How does a binder grip a helical surface where small and greasy side chains lie among charged ones? Covering the nonpolar patches releases water, but any polar group buried along the way needs a new partner. That is the problem posed by this site on a bacterial SDR family NAD(P)-dependent oxidoreductase, and the binder facing it is a 116-residue nanobody.

Target sequence: MFTSIAGRAVVVTGGSRGIGKGIAAVFACNGARVLITGRSEQDLAATAEELGVSYLAADVASKADCQLVAGCAADRLGGIDVLCANAGIFPDTRLADITEEDIDHVLGTNLKVTILSVQACLPLLARSGRGRVILTSSITGPITGYPGWTHYGASKAGQLGFMLPESPEAVS

Starting nanobody: EVQLVESGGGLVQAGGSLRLSCAASGSISSISSMGWYRQAPGKQRVVVASITDDGSTHYSNSVKGRFTISRDNAKNTVYLQMNSLKPEDTAVYYCWLYDDYGDNYWGQGTQVTVSS

The structures here are computed and not measured, so read every change in binding as a prediction. Residues are numbered sequentially along each chain, without an antibody numbering scheme. All substitutions are in the nanobody, and each design is built on and compared with the reference, the best design so far.

We begin with G102S in CDR3, where the glycine grazes the target's P123, L124 and R127. Predicted binding goes down. The variant has no reliable pose, so contacts cannot tell us why.

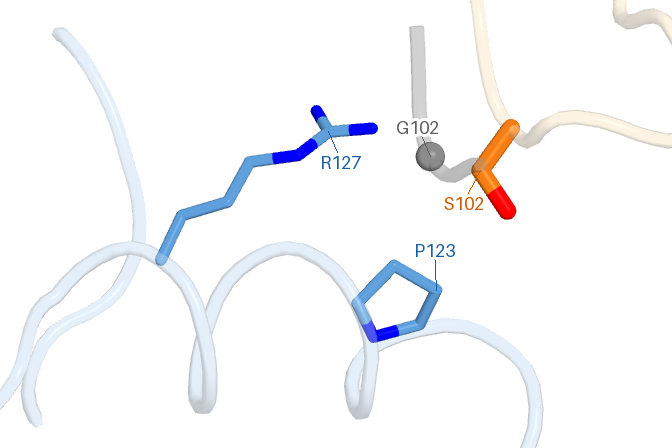
G102S beside target P123 and R127, with the old residue in gray, the new one in orange and the target's residues in blue. Here and below, any dashes link polar atoms that lie close in one sampled model; only those that persist from model to model count as bonds in the text.

The next design pairs W96I with Y101I. In CDR3, W96 rests against target Q67 and L68, while the backbone of Y101 hydrogen-bonds to target R127. This variant is predicted to be a far weaker binder than the reference. No convincing pose emerges. Isoleucine may cover too little of the surface under the tryptophan, though either substitution could be responsible.

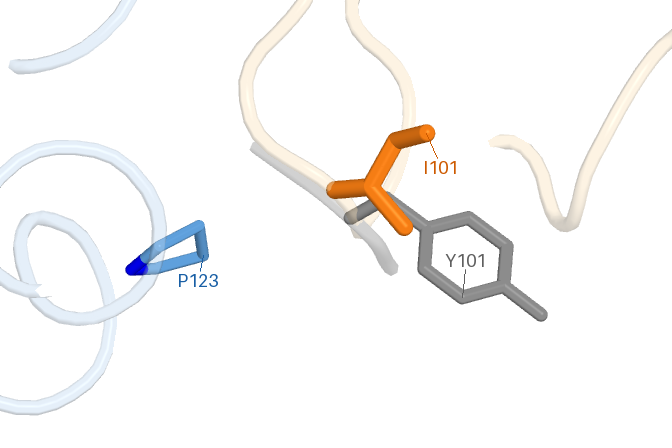
Y101I shown with target P123.

S33F and T52R replace a CDR1 serine that hydrogen-bonds to target Q67 and a CDR2 threonine that brushes target K63. Computed affinity is sharply reduced. The pose is uncertain, but crowding by the ring and repulsion between arginine and lysine are both plausible.

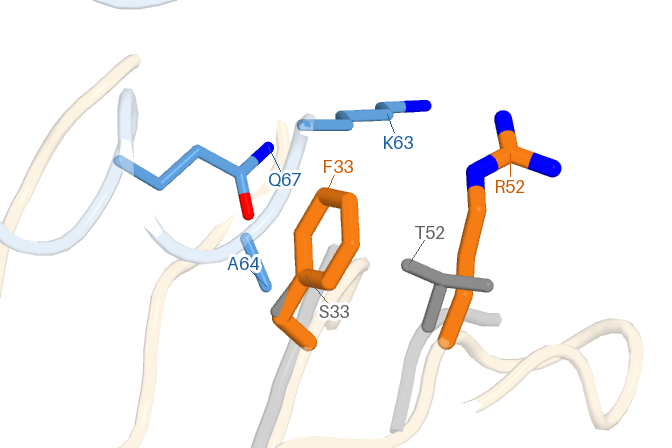
T52R and S33F near target K63, A64 and Q67, with the variant laid onto the reference pose.

S33A alone removes the serine hydroxyl at that same contact with target Q67. Predicted binding goes up a great deal, and this becomes the reference. Alanine only skims Q67, but the interface rearranges: binder D53 and D54 gain salt bridges to target K63, while binder S32 and W96 let go of Q67 and binder H58 leaves target S62. The smaller residue may let CDR2 settle where its charges can pair.

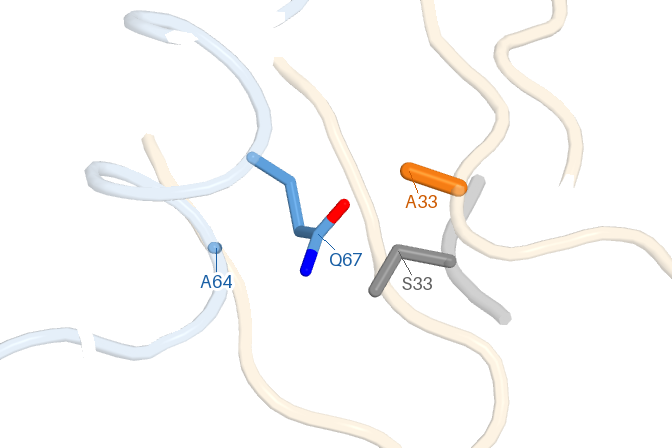
S33A beside target A64 and Q67.

Y98F and Y101D alter two CDR3 tyrosines, the first lying on target A70 and G71, the second bonded through its backbone to target R127. The variant is a stronger binder in the model, and both substitutions carry forward. The contacts stay the same and leave the gain unexplained. Phenylalanine may suit the nonpolar patch, or aspartate may benefit from the nearby arginine.

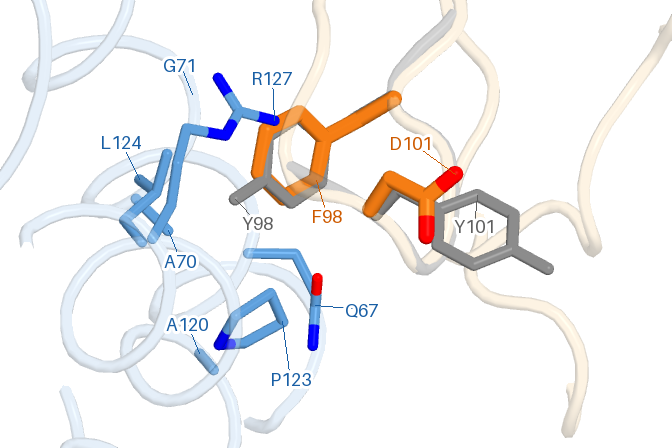
Y98F and Y101D with target residues including A70, G71 and R127.

F98D puts a carboxylate in place of the ring covering target A70 and G71. Expected affinity is greatly reduced. Aspartate hardly reaches target Q67 and G71, and a short, charged side chain is probably a poor cover for this uncharged patch.

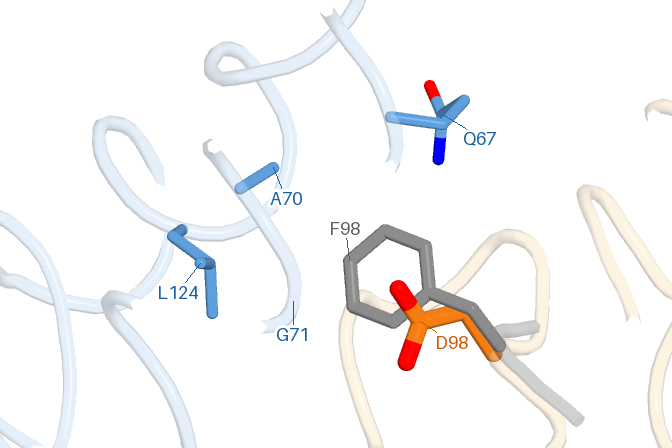
F98D among target Q67, A70, G71 and L124.

F98M replaces the same ring, this time alongside T57S at a CDR2 position in light contact with target S62 and A64. Predicted binding falls steeply. Methionine still lies on A70 and G71, and serine keeps the threonine's light contacts, so the cause is not obvious. A flat, rigid ring may fit here better than a flexible chain, although T57S could contribute.

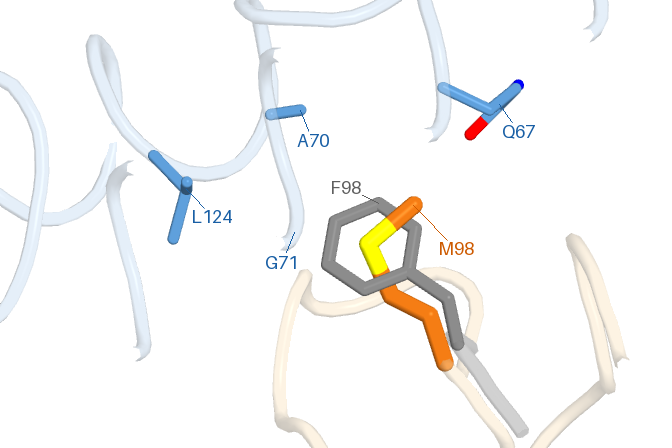
F98M facing target Q67, A70, G71 and L124.

D100R and D101F remove two negative charges from CDR3. D100 sits at the edge of target P123, and D101 makes the backbone hydrogen bond to target R127. This variant is predicted to bind more strongly and becomes the reference. R100 only grazes P123, while F101 brushes P123 and R127 without that bond. Such faint contacts explain little, though the loop's charge or shape may matter.

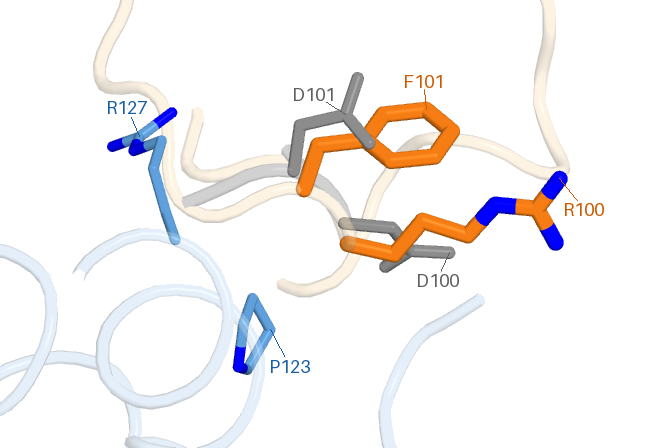
D100R and D101F near target P123 and R127.

F98Y comes next, together with N104T. F98 covers target A70 and G71, and binder N104 leans on G71 and hydrogen-bonds to its backbone. Modelled affinity is much reduced. Tyrosine keeps the ring contacts and bonds to the backbone of target A120, while threonine trades the G71 bond for one to target D75. The new bonds may not repay the cost of shedding water, but the two substitutions cannot be separated.

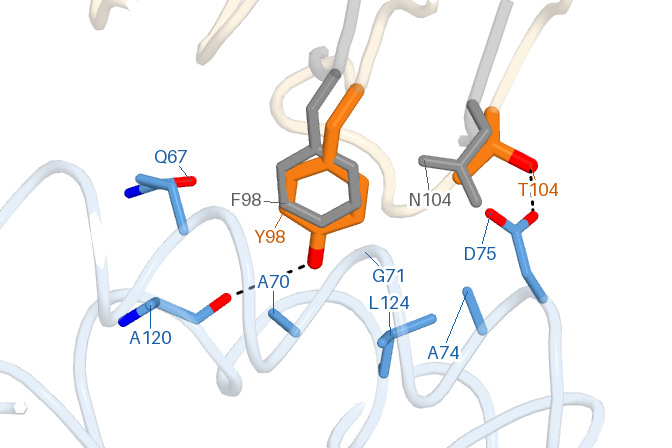
F98Y and N104T with target residues including A70, G71, D75 and A120.

G102I adds a branched side chain at a glycine whose backbone now hydrogen-bonds to target R127. Predicted binding goes down sharply, and no dependable pose is found. The loop may need glycine's small size or its unusual range of backbone angles.

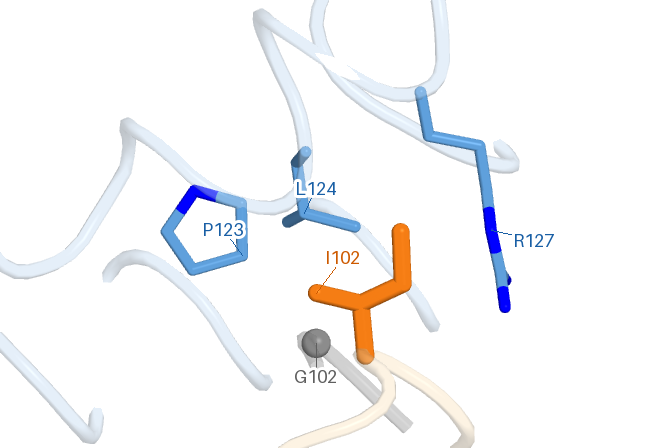
G102I beside target P123, L124 and R127.

T52E and D103Q act at opposite ends of the site: T52 sits against target K63 and A64, and D103 forms a salt bridge with target R127. The variant is computed to be a far weaker binder. E52 pairs with K63, but Q103 merely skims target G71 and A74. The pose shifts, bringing binder W96 onto target Q67 while binder A33, S50 and D53 lose contacts. One new salt bridge apparently cannot offset the rest, including the lost bridges from D53 and D103.

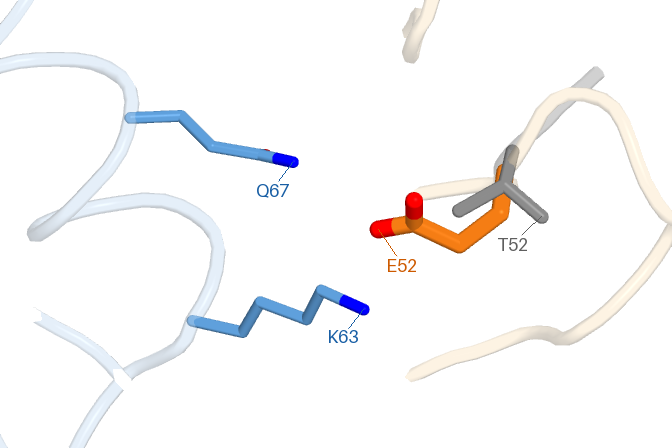
T52E near target K63 and Q67, with the reference binder laid onto the new pose.

T52Q lengthens that same threonine over target K63 and A64, while W96K replaces the ring resting on target L68. Predicted affinity is heavily reduced. With no trustworthy pose the reason is a guess, but burying a lysine against leucine would probably be costly.

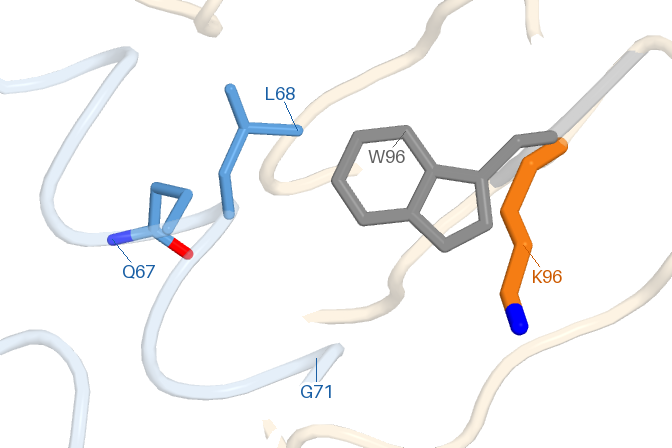
W96K with target Q67, L68 and G71, the variant laid onto the reference pose.

A33I and S56R enlarge two small residues. A33 now nestles against target Q67, and S56 touches target A64 and hydrogen-bonds to its backbone. Modelled binding drops a long way. Isoleucine makes only glancing contact with target A64, Q67 and L68, and arginine loses the backbone bond. Binder S50, T52 and D53 lose contacts too, suggesting that extra bulk at one or both positions pushes CDR2 away.

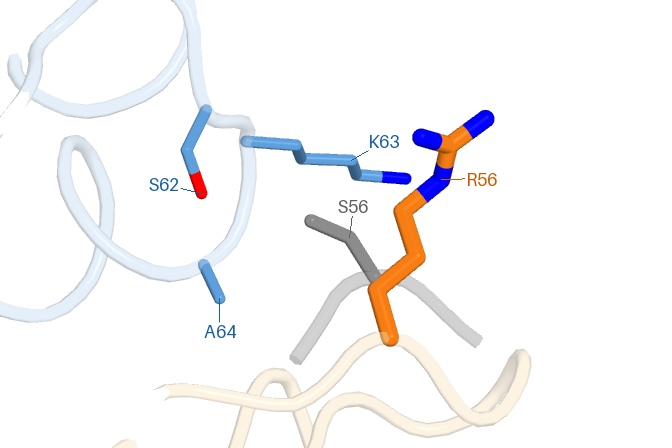
S56R beside target S62, K63 and A64.

H58N changes a CDR2 histidine that lies against target D65 and L68 and hydrogen-bonds to D65. This variant is expected to be a much weaker binder than the reference. Asparagine preserves the bond but not the packing, and binder S56 loses its hold on target A64. The ring's shape seems to matter beyond its ability to hydrogen-bond.

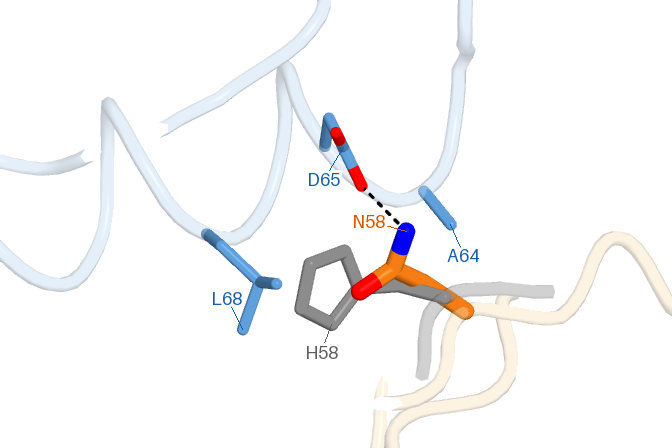
H58N with target A64, D65 and L68.

G102S returns on the current reference, where the glycine backbone bonds to target R127. Computed affinity is reduced. Serine bonds to the backbone of target A120 and presses on P123 and L124, but the R127 bond disappears, along with packing by binder A33, S50 and S56. Making room for a side chain here may unseat the other loops.

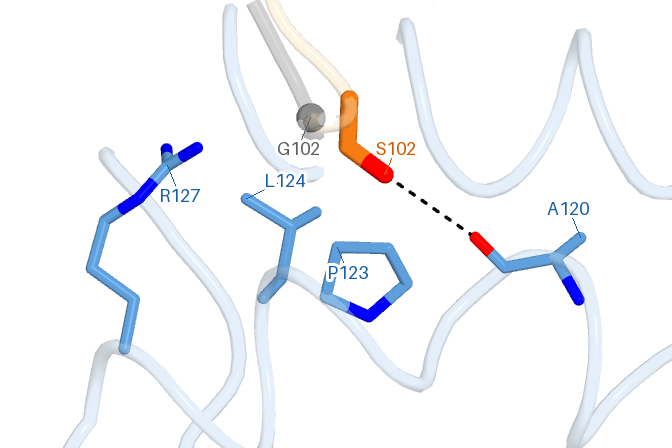
G102S among target A120, P123, L124 and R127.

G102A puts a methyl group on that glycine, joined by S50L at a CDR2 serine touching target L68. Predicted binding goes down. Leucine spans target A64 and L68, and alanine meets target L124, yet binder Y37 and W96 come off L68 and binder N104 stops packing against target G71. The added bulk may displace more useful contacts.

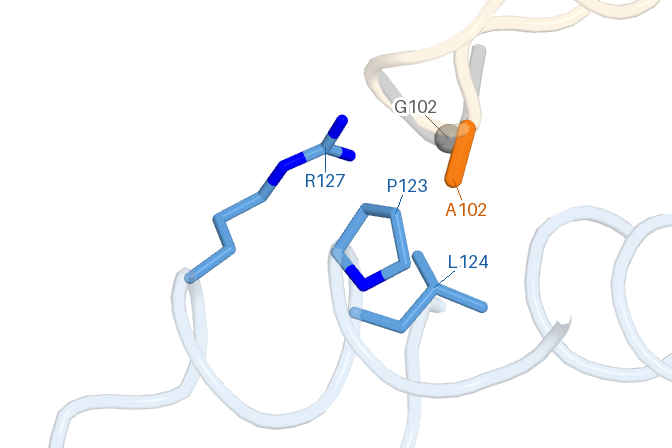
G102A near target P123, L124 and R127.

N104S shortens the residue that rests on target G71 and bonds to its backbone. The variant is predicted to bind more weakly than the reference. Serine makes no consistent contact with the target, probably because it lacks the reach.

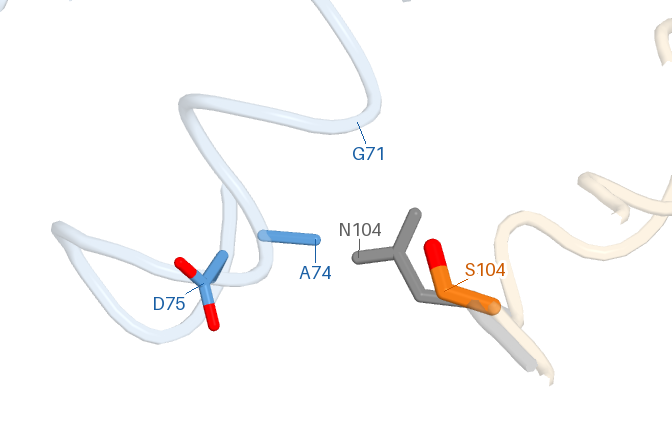
N104S beside target G71, A74 and D75.

The best design overall is the reference established by D100R and D101F. Relative to the start it carries S33A, Y98F, D100R and Y101F, and it is predicted to bind far better, with a confidently modelled interface.

Final nanobody: EVQLVESGGGLVQAGGSLRLSCAASGSISSISAMGWYRQAPGKQRVVVASITDDGSTHYSNSVKGRFTISRDNAKNTVYLQMNSLKPEDTAVYYCWLFDRFGDNYWGQGTQVTVSS

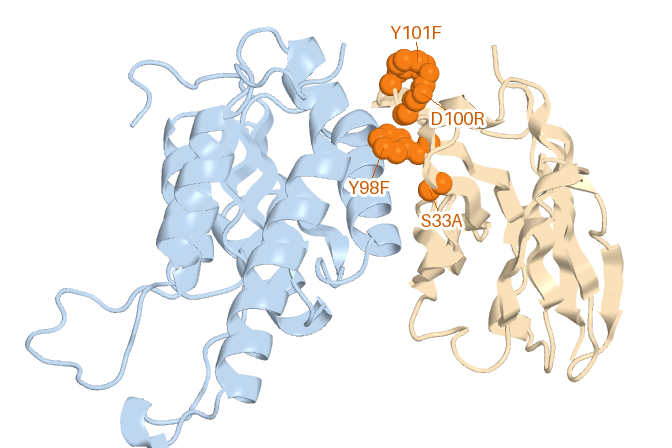
The whole final complex, with the target in pale blue, the binder in pale orange and the side chains that differ from the start as orange spheres.

For this target, the predictions favor a close-fitting nonpolar center with salt bridges at both ends. In the center, binder Y37, V47, S50, H58 and W96 gather around target L68, and a phenylalanine at binder position 98 covers target A70 and G71. At the ends, binder D53 and D54 pair with target K63, and binder D103 pairs with target R127.

On the binder, they also favor small residues where the fit is close: alanine at 33, threonine at 52, serine at 56 and glycine at 102. Histidine at 58 and asparagine at 104 each combine packing with a hydrogen bond, while 100 and 101 have room for large side chains. The evidence is cleanest at 33, 58, 98, 102 and 104, which were each changed alone. The models argue against any side chain at 102, a carboxylate at 98, smaller residues at 58 or 104, and new local contacts that come at the expense of the fit elsewhere.